# Tuning a nanobody against a TetR family regulator

The target was a putative TetR family transcriptional regulator from Gammaproteobacteria: MRDAEQTRQKILEISADEIHKHGFTATSLSAILQRCKVSKGALYHHFPNKMELGYAVFEEIYTPMFLALWQPAVEVDDPIAGLSEFFKLMSTESSCEEVVCGCPLNNLCQEMSAIDEGFRLRILNMQQQLNQLIAINLQRVSAQLRPDIDFSQVAYFIVASFHGSSSLSKSSQNKELFSKVINELCQYIANLRNG

The starting binder was a 116-residue nanobody: QVQLVESGGGLVQPGGRLRLSCAASGFTFSMLKMQWYRQSPGTERELVAAIMRVGGVTDYGDSVKGRFTISRDNAKTTVYLEMNSLKPEDTATYYCSADVFFFEYWGRGTQVTVSS

A model of the two together, with the target as the first chain:
């Protein structure tokens, strides 16, 4: 990786961390520069302004990371079991950072969707990609599920329930309420099966 | 699920060196932010070193800066801690940890003892 590309990646990774901890609006370019140990000129060479930095963080850090987390849960022979195992692990293995800071995607959705069209459209596009990933994999096993399931609707419910649970973790600063809602979500997912 | 297995700990004289390894499995390693922590009896765990997913972005605790180097080999799914100029105060159990948004994973630790 060339020196310029290494600098760009350093800026992105540190910015992703700052945005997760503080939110987009409260994140300081000065703090990013200080942590990166790069000049203001080097930052602006790669990102003309804070919004463009935020968009790049969302598209190049957050989006690939979310998809990498969800893909192995559903791209298995039995996605019902895969999703249940995924959520059970989240209940017991959630990071201290997630408990305190919440889910980066849900946080940005709440902070930016009404304020900035660029973030709104990027967040919506990511939500649609995740919906399709879940819906397609549930559809693969539809013969094993109750008839007349709207897979897109089910996928949105699963994701919305997860994001709501993450919000409860953040406000309560522990996993107790998160785990309670996730238990109900796992029961919902199990009940998609025939009989 | 992610499993982390530390190795390379042991007994070493002051001024000596050790290389700790942490083998990771059960997730796409290149997506993991990897860390080393240490803990002495009666103390809280403290961050020793961290390495981001890409670009070799690293961070170090003040007491080890300049003496310890964290690195990763994504092909071998392994993170390393090179410890040089070891001091008795570096004696601790060293833990590997991995972070990805929703998950924080810990190894069982490896003991490092620095004594004359």
């Amino acid at each position: 990786m060339r020196d310029a590309e290494q600098t760009r990646q350093k800026i992105l990774e540190i910015s992703a961390d700052e945005i997760h901890k503080h939110g987009f609006t409260a994140t300081s370019l000065s703090a990013i520069l200080q942590r990166c140990k790069v000049s203001k000129g080097a930052l602006y060479h790669h990102f003309p302004n804070k919004m463009e930095l935020g968009y790049a963080v969302f598209e190049e850090i957050y989006t690939p990371m979310f998809l990498a987390l969800w893909q192995p849960a559903v791209e298995v022979d039995d996605p019902i079991a895969g999703l249940s195992e995924f959520f059970k692990l989240m209940s017991t293995e959630s990071s201290c950072e997630e408990v305190v800071c919440g889910c980066p995607l849900n946080n940005l959705c709440q902070e930016m969707s009404a304020i900035d069209e660029g973030f709104r459209l990027r967040i919506l596009n990511m939500q649609q990609q995740l919906n399709q990933l879940i819906a397609i994999n549930l559809q693969r096993v539809s013969a094993q599920l109750r008839p007349d399931i709207d897979f897109s609707q089910v996928a949105y419910f699963i994701v919305a329930s997860f994001h709501g649970s993450s919000s409860l973790s953040k406000s309560s600063q522990n996993k107790e309420l998160f785990s309670k809602v996730i238990n109900e979500l796992c029961q919902y997912i199990a009940n998609l099966r025939n009989g | 699920q992610v499993q982390l297995v530390e190795s390379g700990g042991g007994l070493v004289q002051p001024g000596g060196r050790l290389r700790l390894s942490c083998a990771a499995s059960g997730f796409t390693f290149s997506m993991l932010k990897m860390q080393w922590y240490r803990q002495s009896p009666g103390t809280e765990r403290e961050l020793v070193a961290a390495i981001m997913r890409v670009g070799g972005v690293t961070d170090y605790g003040d007491s080890v800066k300049g003496r310890f180097t964290i690195s990763r080999d994504n092909a071998k799914t392994t993170v390393y801690l090179e410890m040089n100029s070891l001091k008795p105060e570096d004696t601790a159990t060293y833990y590997c940890s991995a972070d990805v948004f929703f998950f924080e994973y810990w190894g069982r630790g490896t003991q490092v003892t620095v004594s004359s």

The site was mostly helical. The nanobody's CDR3 lay against a hydrophobic patch that included target Leu69, Phe86 and Met90, with CDR1 alongside, while CDR2 met a more polar helix around target Glu13. Residues are numbered sequentially along each chain, not by an antibody scheme.

All structures and binding effects here, however plausible, were computed rather than measured. Each mutant was built on, and compared with, the best design so far, called the reference.

## Glycine 56 to tyrosine

Gly56, in the binder's CDR2, had no stable contact with the target. The predicted verdict on swapping it for tyrosine: binding held steady. The new ring rested on target Gln6, and binder Arg53 gained a salt bridge to target Glu13, but these additions apparently counted for little. The starting design remained the reference.

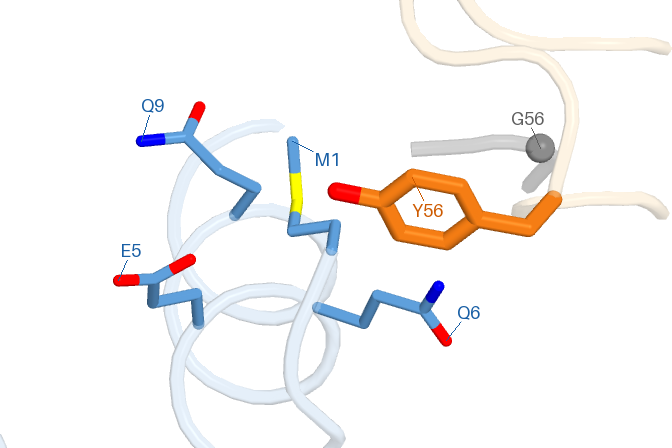
Glycine 56 to tyrosine near target Gln6 and Gln9, with the old residue in gray, the new one in orange and target residues in blue. Throughout, dashed lines are the polar contacts of just the one model drawn; the text goes by what most predictions agree on, which may be fewer bonds.

## Valine 54 to glycine

Next came Val54 in CDR2, which leaned on target Gln9 and made a backbone hydrogen bond to target Glu13. Swapping it for glycine didn't change predicted binding. Gly54 only grazed Glu13, and binder Met31 lost touch with target Ala68. The valine side chain seemed dispensable, but the swap was not adopted.

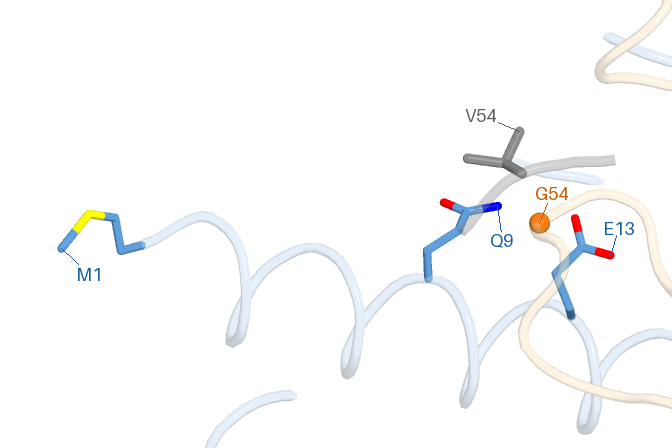
Valine 54 to glycine, beside target Gln9 and Glu13.

## Phenylalanine 101 to tyrosine

This swap added a hydroxyl to a CDR3 ring that sat among target Met65, Phe66, Leu69 and Pro104. The prediction showed no real change from the reference, which stayed in place. Tyr101 kept Met65 and Pro104 but traded the others for target Ile61 and Tyr62. Binder Arg53 gained a salt bridge to target Glu13, while binder Phe27 lost target Leu69, so gains and losses may have cancelled.

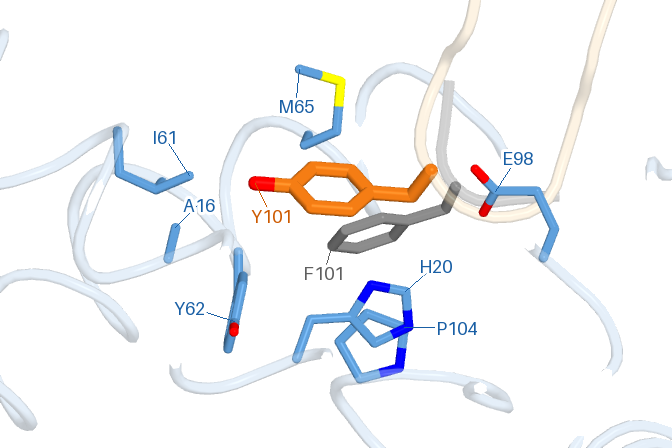
Phenylalanine 101 to tyrosine, with target Ile61, Tyr62, Met65 and Pro104.

## Phenylalanine 102 to serine

Phe102, also in CDR3, touched target Leu69, Met90, Glu98, Cys103 and Phe162. The binder bearing serine here underperformed the reference in predicted binding and was dropped. It could not be placed reliably on the target. A small polar side chain probably left this largely greasy pocket unfilled.

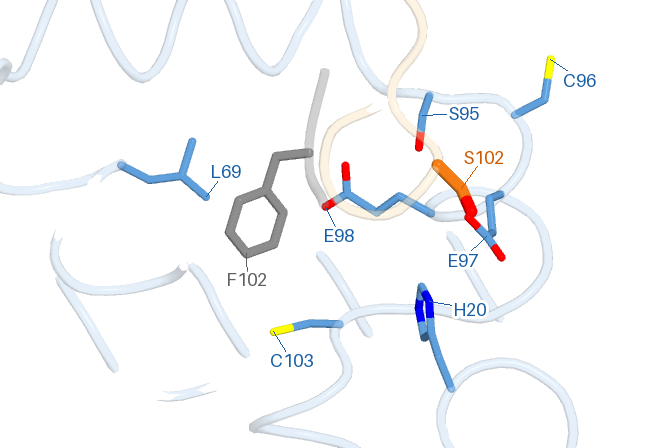
Phenylalanine 102 to serine, overlaid on the reference pose near target Leu69, Glu98 and Cys103.

## Phenylalanine 27 to serine

In CDR1, Phe27 lay against target Leu69. With serine in its place, predicted affinity decreased, and the reference stood. The mutant's position on the target was uncertain. The ring may have helped cover the leucine, or supported the shape of its own loop.

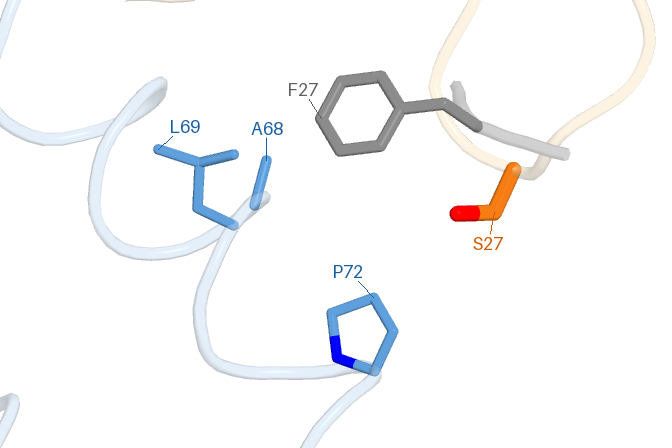
Phenylalanine 27 to serine, overlaid on the reference pose beside target Ala68, Leu69 and Pro72.

## Methionine 31 to phenylalanine

Met31, further along CDR1, touched target Ala68. The computed verdict on phenylalanine: binding improved, making this mutant the new reference. Phe31 kept Ala68 and extended to target Pro64 and Met65, while binder Val54 settled against target Glu13. A broad, rigid ring probably covered this nonpolar stretch of helix better than a slender, flexible methionine.

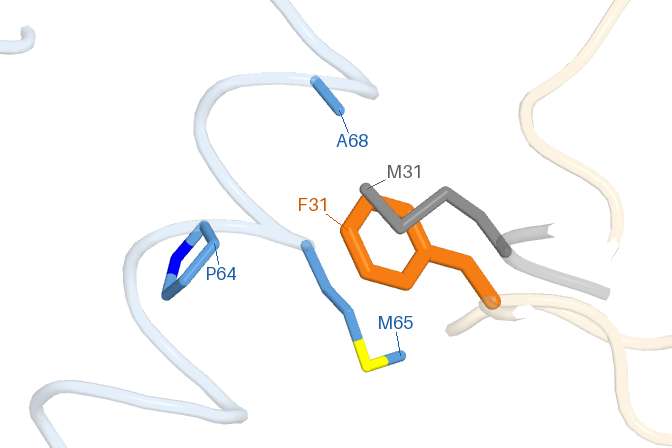
Methionine 31 to phenylalanine, against target Pro64, Met65 and Ala68.

## Methionine 52 to lysine

Consider Met52 in CDR2, which in this reference rested against target Glu13 and Asp17. Swapping it for lysine hurt predicted binding badly, so methionine stayed. No dependable bound arrangement emerged. A positive charge would seem to suit those acidic neighbors, and the contacts did not explain the loss.

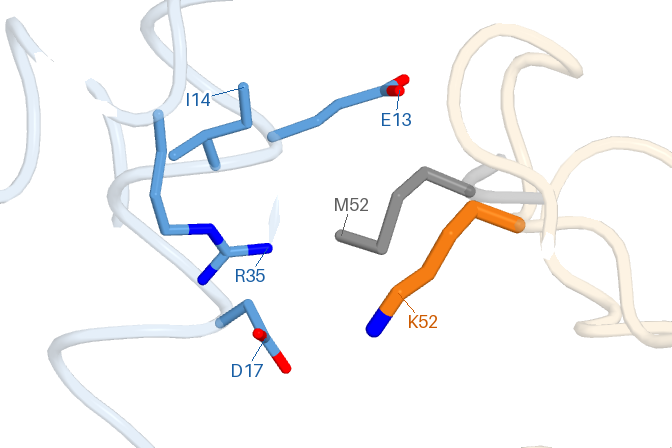
Methionine 52 to lysine, near target Glu13, Ile14, Asp17 and Arg35.

## Phenylalanine 102 to arginine

The binder's Phe102 now nestled against target Gly102, Cys103, Phe162 and Ser166. Arginine here was a large predicted regression from the reference and was discarded. The modelling gave no clear placement. Together with the serine result, this suggested that the pocket needed hydrophobic bulk: arginine is large, but its charge is costly to bury.

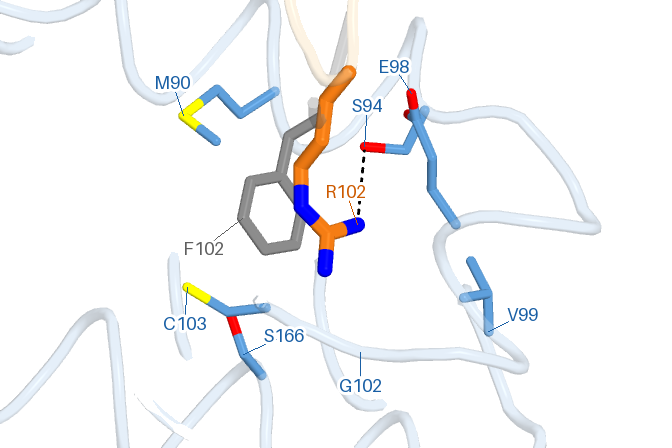
Phenylalanine 102 to arginine, among target Met90, Gly102, Cys103 and Ser166.

## Phenylalanine 31 to serine

Phe31 in CDR1 covered target Pro64, Met65 and Ala68. The binder bearing serine instead was predicted to fall far short of the reference, so the ring stayed. Although the mutant's contacts could not be trusted, the order of phenylalanine, then methionine, then serine fitted a patch that rewards nonpolar coverage.

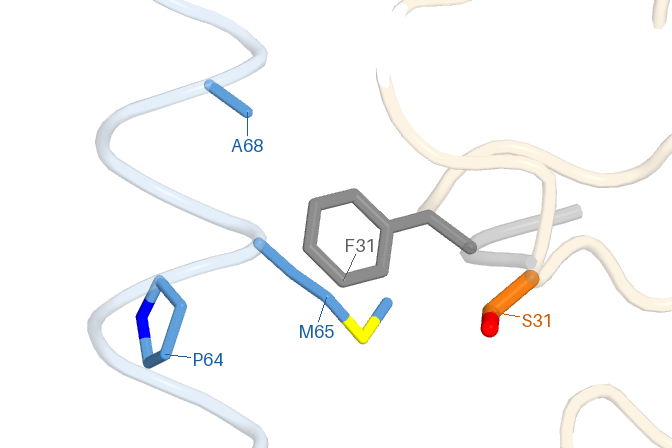
Phenylalanine 31 to serine, overlaid on the reference pose with target Pro64, Met65 and Ala68.

## Phenylalanine 102 to alanine, phenylalanine 103 to glutamate and glutamate 104 to leucine

Three CDR3 residues changed together. Phe102 had filled the pocket by target Cys103 and Phe162, and Phe103 had touched target Leu69, Phe86, Leu89 and Met90. Glu104 had met target Ser95 and shared a backbone-to-backbone hydrogen bond with target Glu93.

Predicted affinity decreased sharply relative to the reference, and the mutant, which found no convincing fit, was set aside. Removing both rings and pointing a charge at a hydrophobic surface was a likely cause, though the blame could not be divided among the swaps.

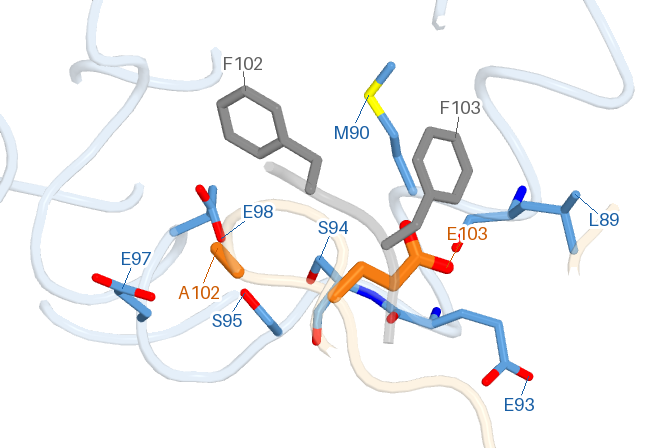
Phenylalanine 102 to alanine and phenylalanine 103 to glutamate, overlaid on the reference pose near target Leu89, Met90 and Glu93.

## Phenylalanine 103 to tyrosine

Here Phe103 alone changed, in its CDR3 seat against target Leu69, Phe86, Leu89 and Met90. The verdict on tyrosine: predicted binding was steady, and the reference was unchanged. Tyr103 lost Phe86 but held the rest, and binder Gln1 picked up target Leu89. Keeping the aromatic ring apparently preserved most of what mattered.

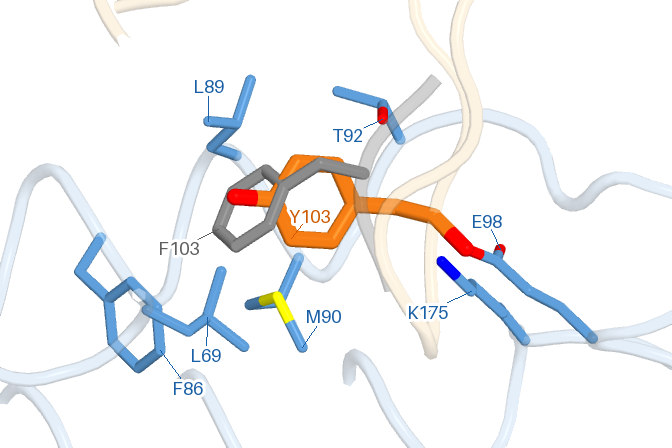
Phenylalanine 103 to tyrosine, with target Leu69, Phe86, Leu89 and Met90.

## Phenylalanine 101 to arginine

Let's return to Phe101, the CDR3 ring among target Met65, Phe66, Leu69 and Pro104. Arginine there was predicted to hurt binding severely and was not kept. Its bound position was unresolved. Since tyrosine had been tolerated, the patch probably accepted a hydroxyl on a ring more readily than a flexible, charged chain.

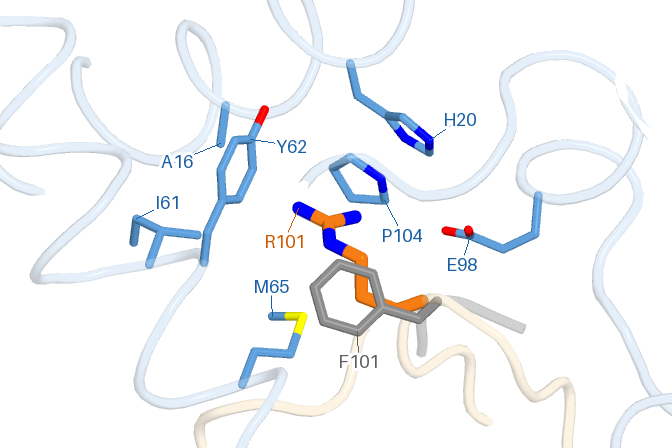
Phenylalanine 101 to arginine, near target Ile61, Tyr62, Met65 and Pro104.

## Arginine 53 to tyrosine

Arg53 in CDR2 lay against target Glu13 and Met65. Tyrosine brought no appreciable predicted change from the reference, so arginine remained. Tyr53 touched the same residues, while binder Asp99 came close to the similarly negative target Glu97. Reach may have mattered more than charge at position 53.

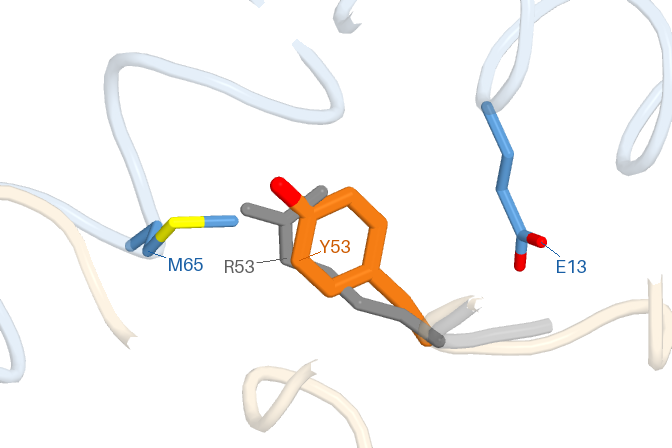
Arginine 53 to tyrosine, beside target Glu13 and Met65.

## Valine 54 to glycine, glycine 56 to tyrosine and phenylalanine 101 to tyrosine

This mutant combined three earlier swaps. In CDR2, Val54 had touched target Gln9 and Glu13, and Gly56 had no lasting partner. In CDR3, Phe101 had met target Met65, Phe66, Leu69 and Pro104. The binder bearing all three swaps outperformed the reference in predicted binding and replaced it.

Gly54 and Tyr56 both made backbone hydrogen bonds to target Glu13, and Tyr56 lay along target Gln6, Gln9, Lys10 and Glu13. Tyr101 sat among target Phe66, Leu69, Met90, Cys103 and Phe162, and binder Phe102 reached target Phe178. In exchange, binder Lys33 lost a salt bridge to target Asp17, and binder Arg53 lost its packing against target Glu13 and Met65.

Each swap alone had been neutral in the starting design, so none could claim the credit. Perhaps the flexible glycine let CDR2 lay its new tyrosine along the helix.

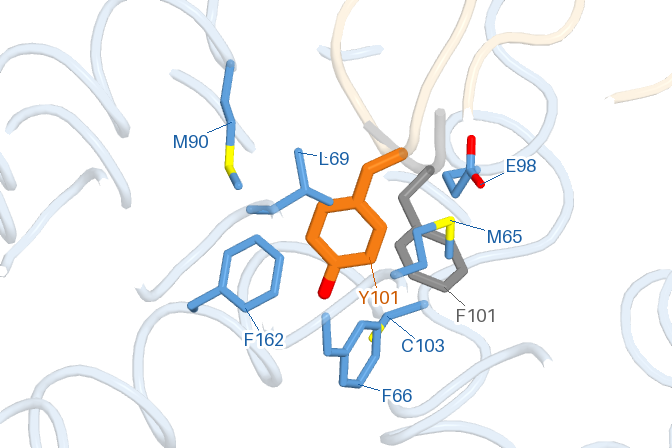
Phenylalanine 101 to tyrosine, among target Phe66, Leu69, Met90, Cys103 and Phe162.

## Arginine 53 to valine

In the new reference, Arg53 of CDR2 made a backbone hydrogen bond to target Glu13. With valine, computed affinity decreased steeply, and the swap was rejected. Val53 scarcely reached Glu13, and binder Glu104 lost its hydrogen bond to the backbone of target Ser95, although binder Tyr101 gained target Pro104. Tyrosine had been tolerated in the previous reference, so valine's short, branched shape was a likelier problem than the missing charge.

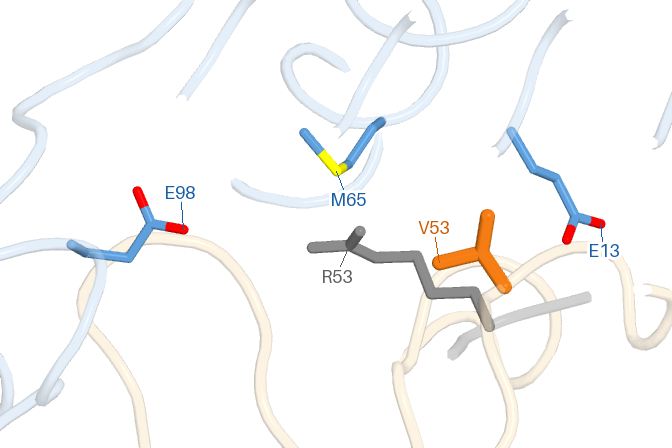
Arginine 53 to valine, with target Glu13, Met65 and Glu98.

## Phenylalanine 31 to tyrosine, valine 57 to phenylalanine and tyrosine 101 to arginine

One swap fell in each CDR. Phe31 had covered target Pro64, Met65 and Ala68, Val57 had touched target Ile14, and Tyr101 had occupied the patch around target Phe66, Leu69 and Phe162. The predicted verdict: binding worsened greatly, and the reference stood. No reliable complex was found. Arginine at 101 was the natural suspect, given its earlier showing alone, but the other swaps were never tested separately.

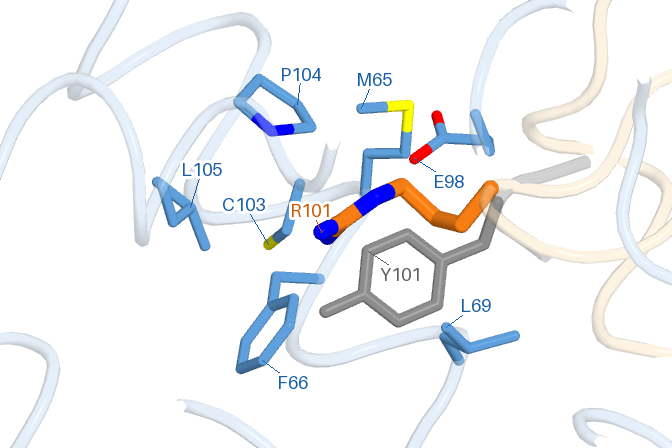
Tyrosine 101 to arginine, near target Met65, Phe66, Leu69 and Pro104.

## Methionine 52 to lysine, alongside Gly54, Tyr56 and Tyr101

Let's revisit Met52 in CDR2, which still rested on target Glu13 and Asp17. Swapping it for lysine helped predicted binding greatly, and this mutant became the reference.

Lys52 formed salt bridges with target Asp17 and Glu97, and binder Lys33 also paired with Glu97. Binder Arg53 gained target Ile61, and binder Val57 gained target Asp17. Lost were the Arg53 backbone hydrogen bond to target Glu13 and the contacts of binder Val100 with target Met65 and binder Tyr101 with target Met90.

The same swap had been strongly unfavorable before Gly54, Tyr56 and Tyr101 arrived. That trio may have positioned the loop so that lysine could link acidic residues from separate helices.

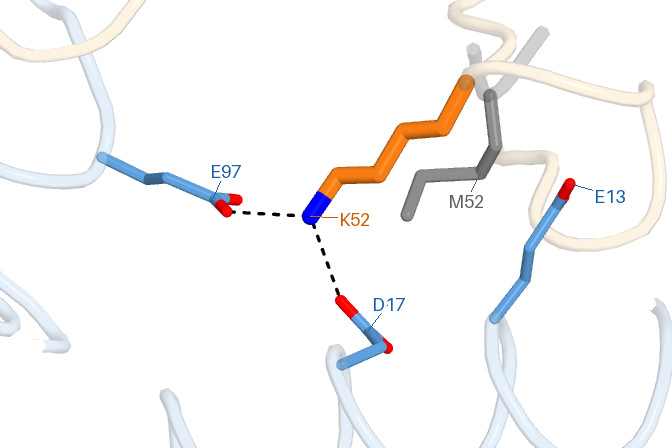
Methionine 52 to lysine, with target Glu13, Asp17 and Glu97.

## The resulting design

The best design overall was this sequence: QVQLVESGGGLVQPGGRLRLSCAASGFTFSFLKMQWYRQSPGTERELVAAIKRGGYVTDYGDSVKGRFTISRDNAKTTVYLEMNSLKPEDTATYYCSADVYFFEYWGRGTQVTVSS

It carried Phe31, Lys52, Gly54, Tyr56 and Tyr101. Its interface was modelled with confidence, and it was predicted to bind far better than the start.

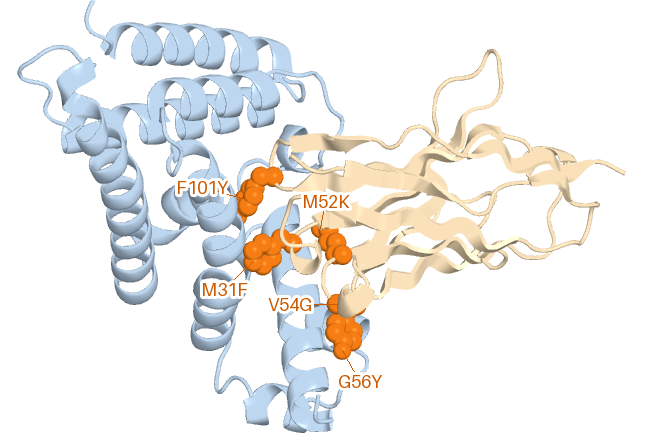
The whole final complex, with the target in pale blue, the binder in pale orange and side chains that differ from the start as orange spheres.

## What this target wants from a binder

The predictions favored an aromatic core in CDR3. Binder Phe102 filled the pocket by target Cys103 and Phe162, while positions 101 and 103 accepted either phenylalanine or tyrosine around target Leu69. In CDR1, they favored phenylalanine at both 27 and 31, covering the target helix from Pro64 to Leu69.

On the polar side, they favored a long or large side chain at binder position 53, and Gly54 with Tyr56 along the helix bearing target Glu13, introduced together with Tyr101. Only with that trio present did they favor Lys52, bridging target Asp17 and Glu97.

They argued against serine at binder positions 27, 31 and 102, arginine at 101 and 102, and valine at 53. Overall, the predictions favored keeping rings on the hydrophobic patch and placing positive charge where the surrounding loop could deliver it to the target's acidic side chains.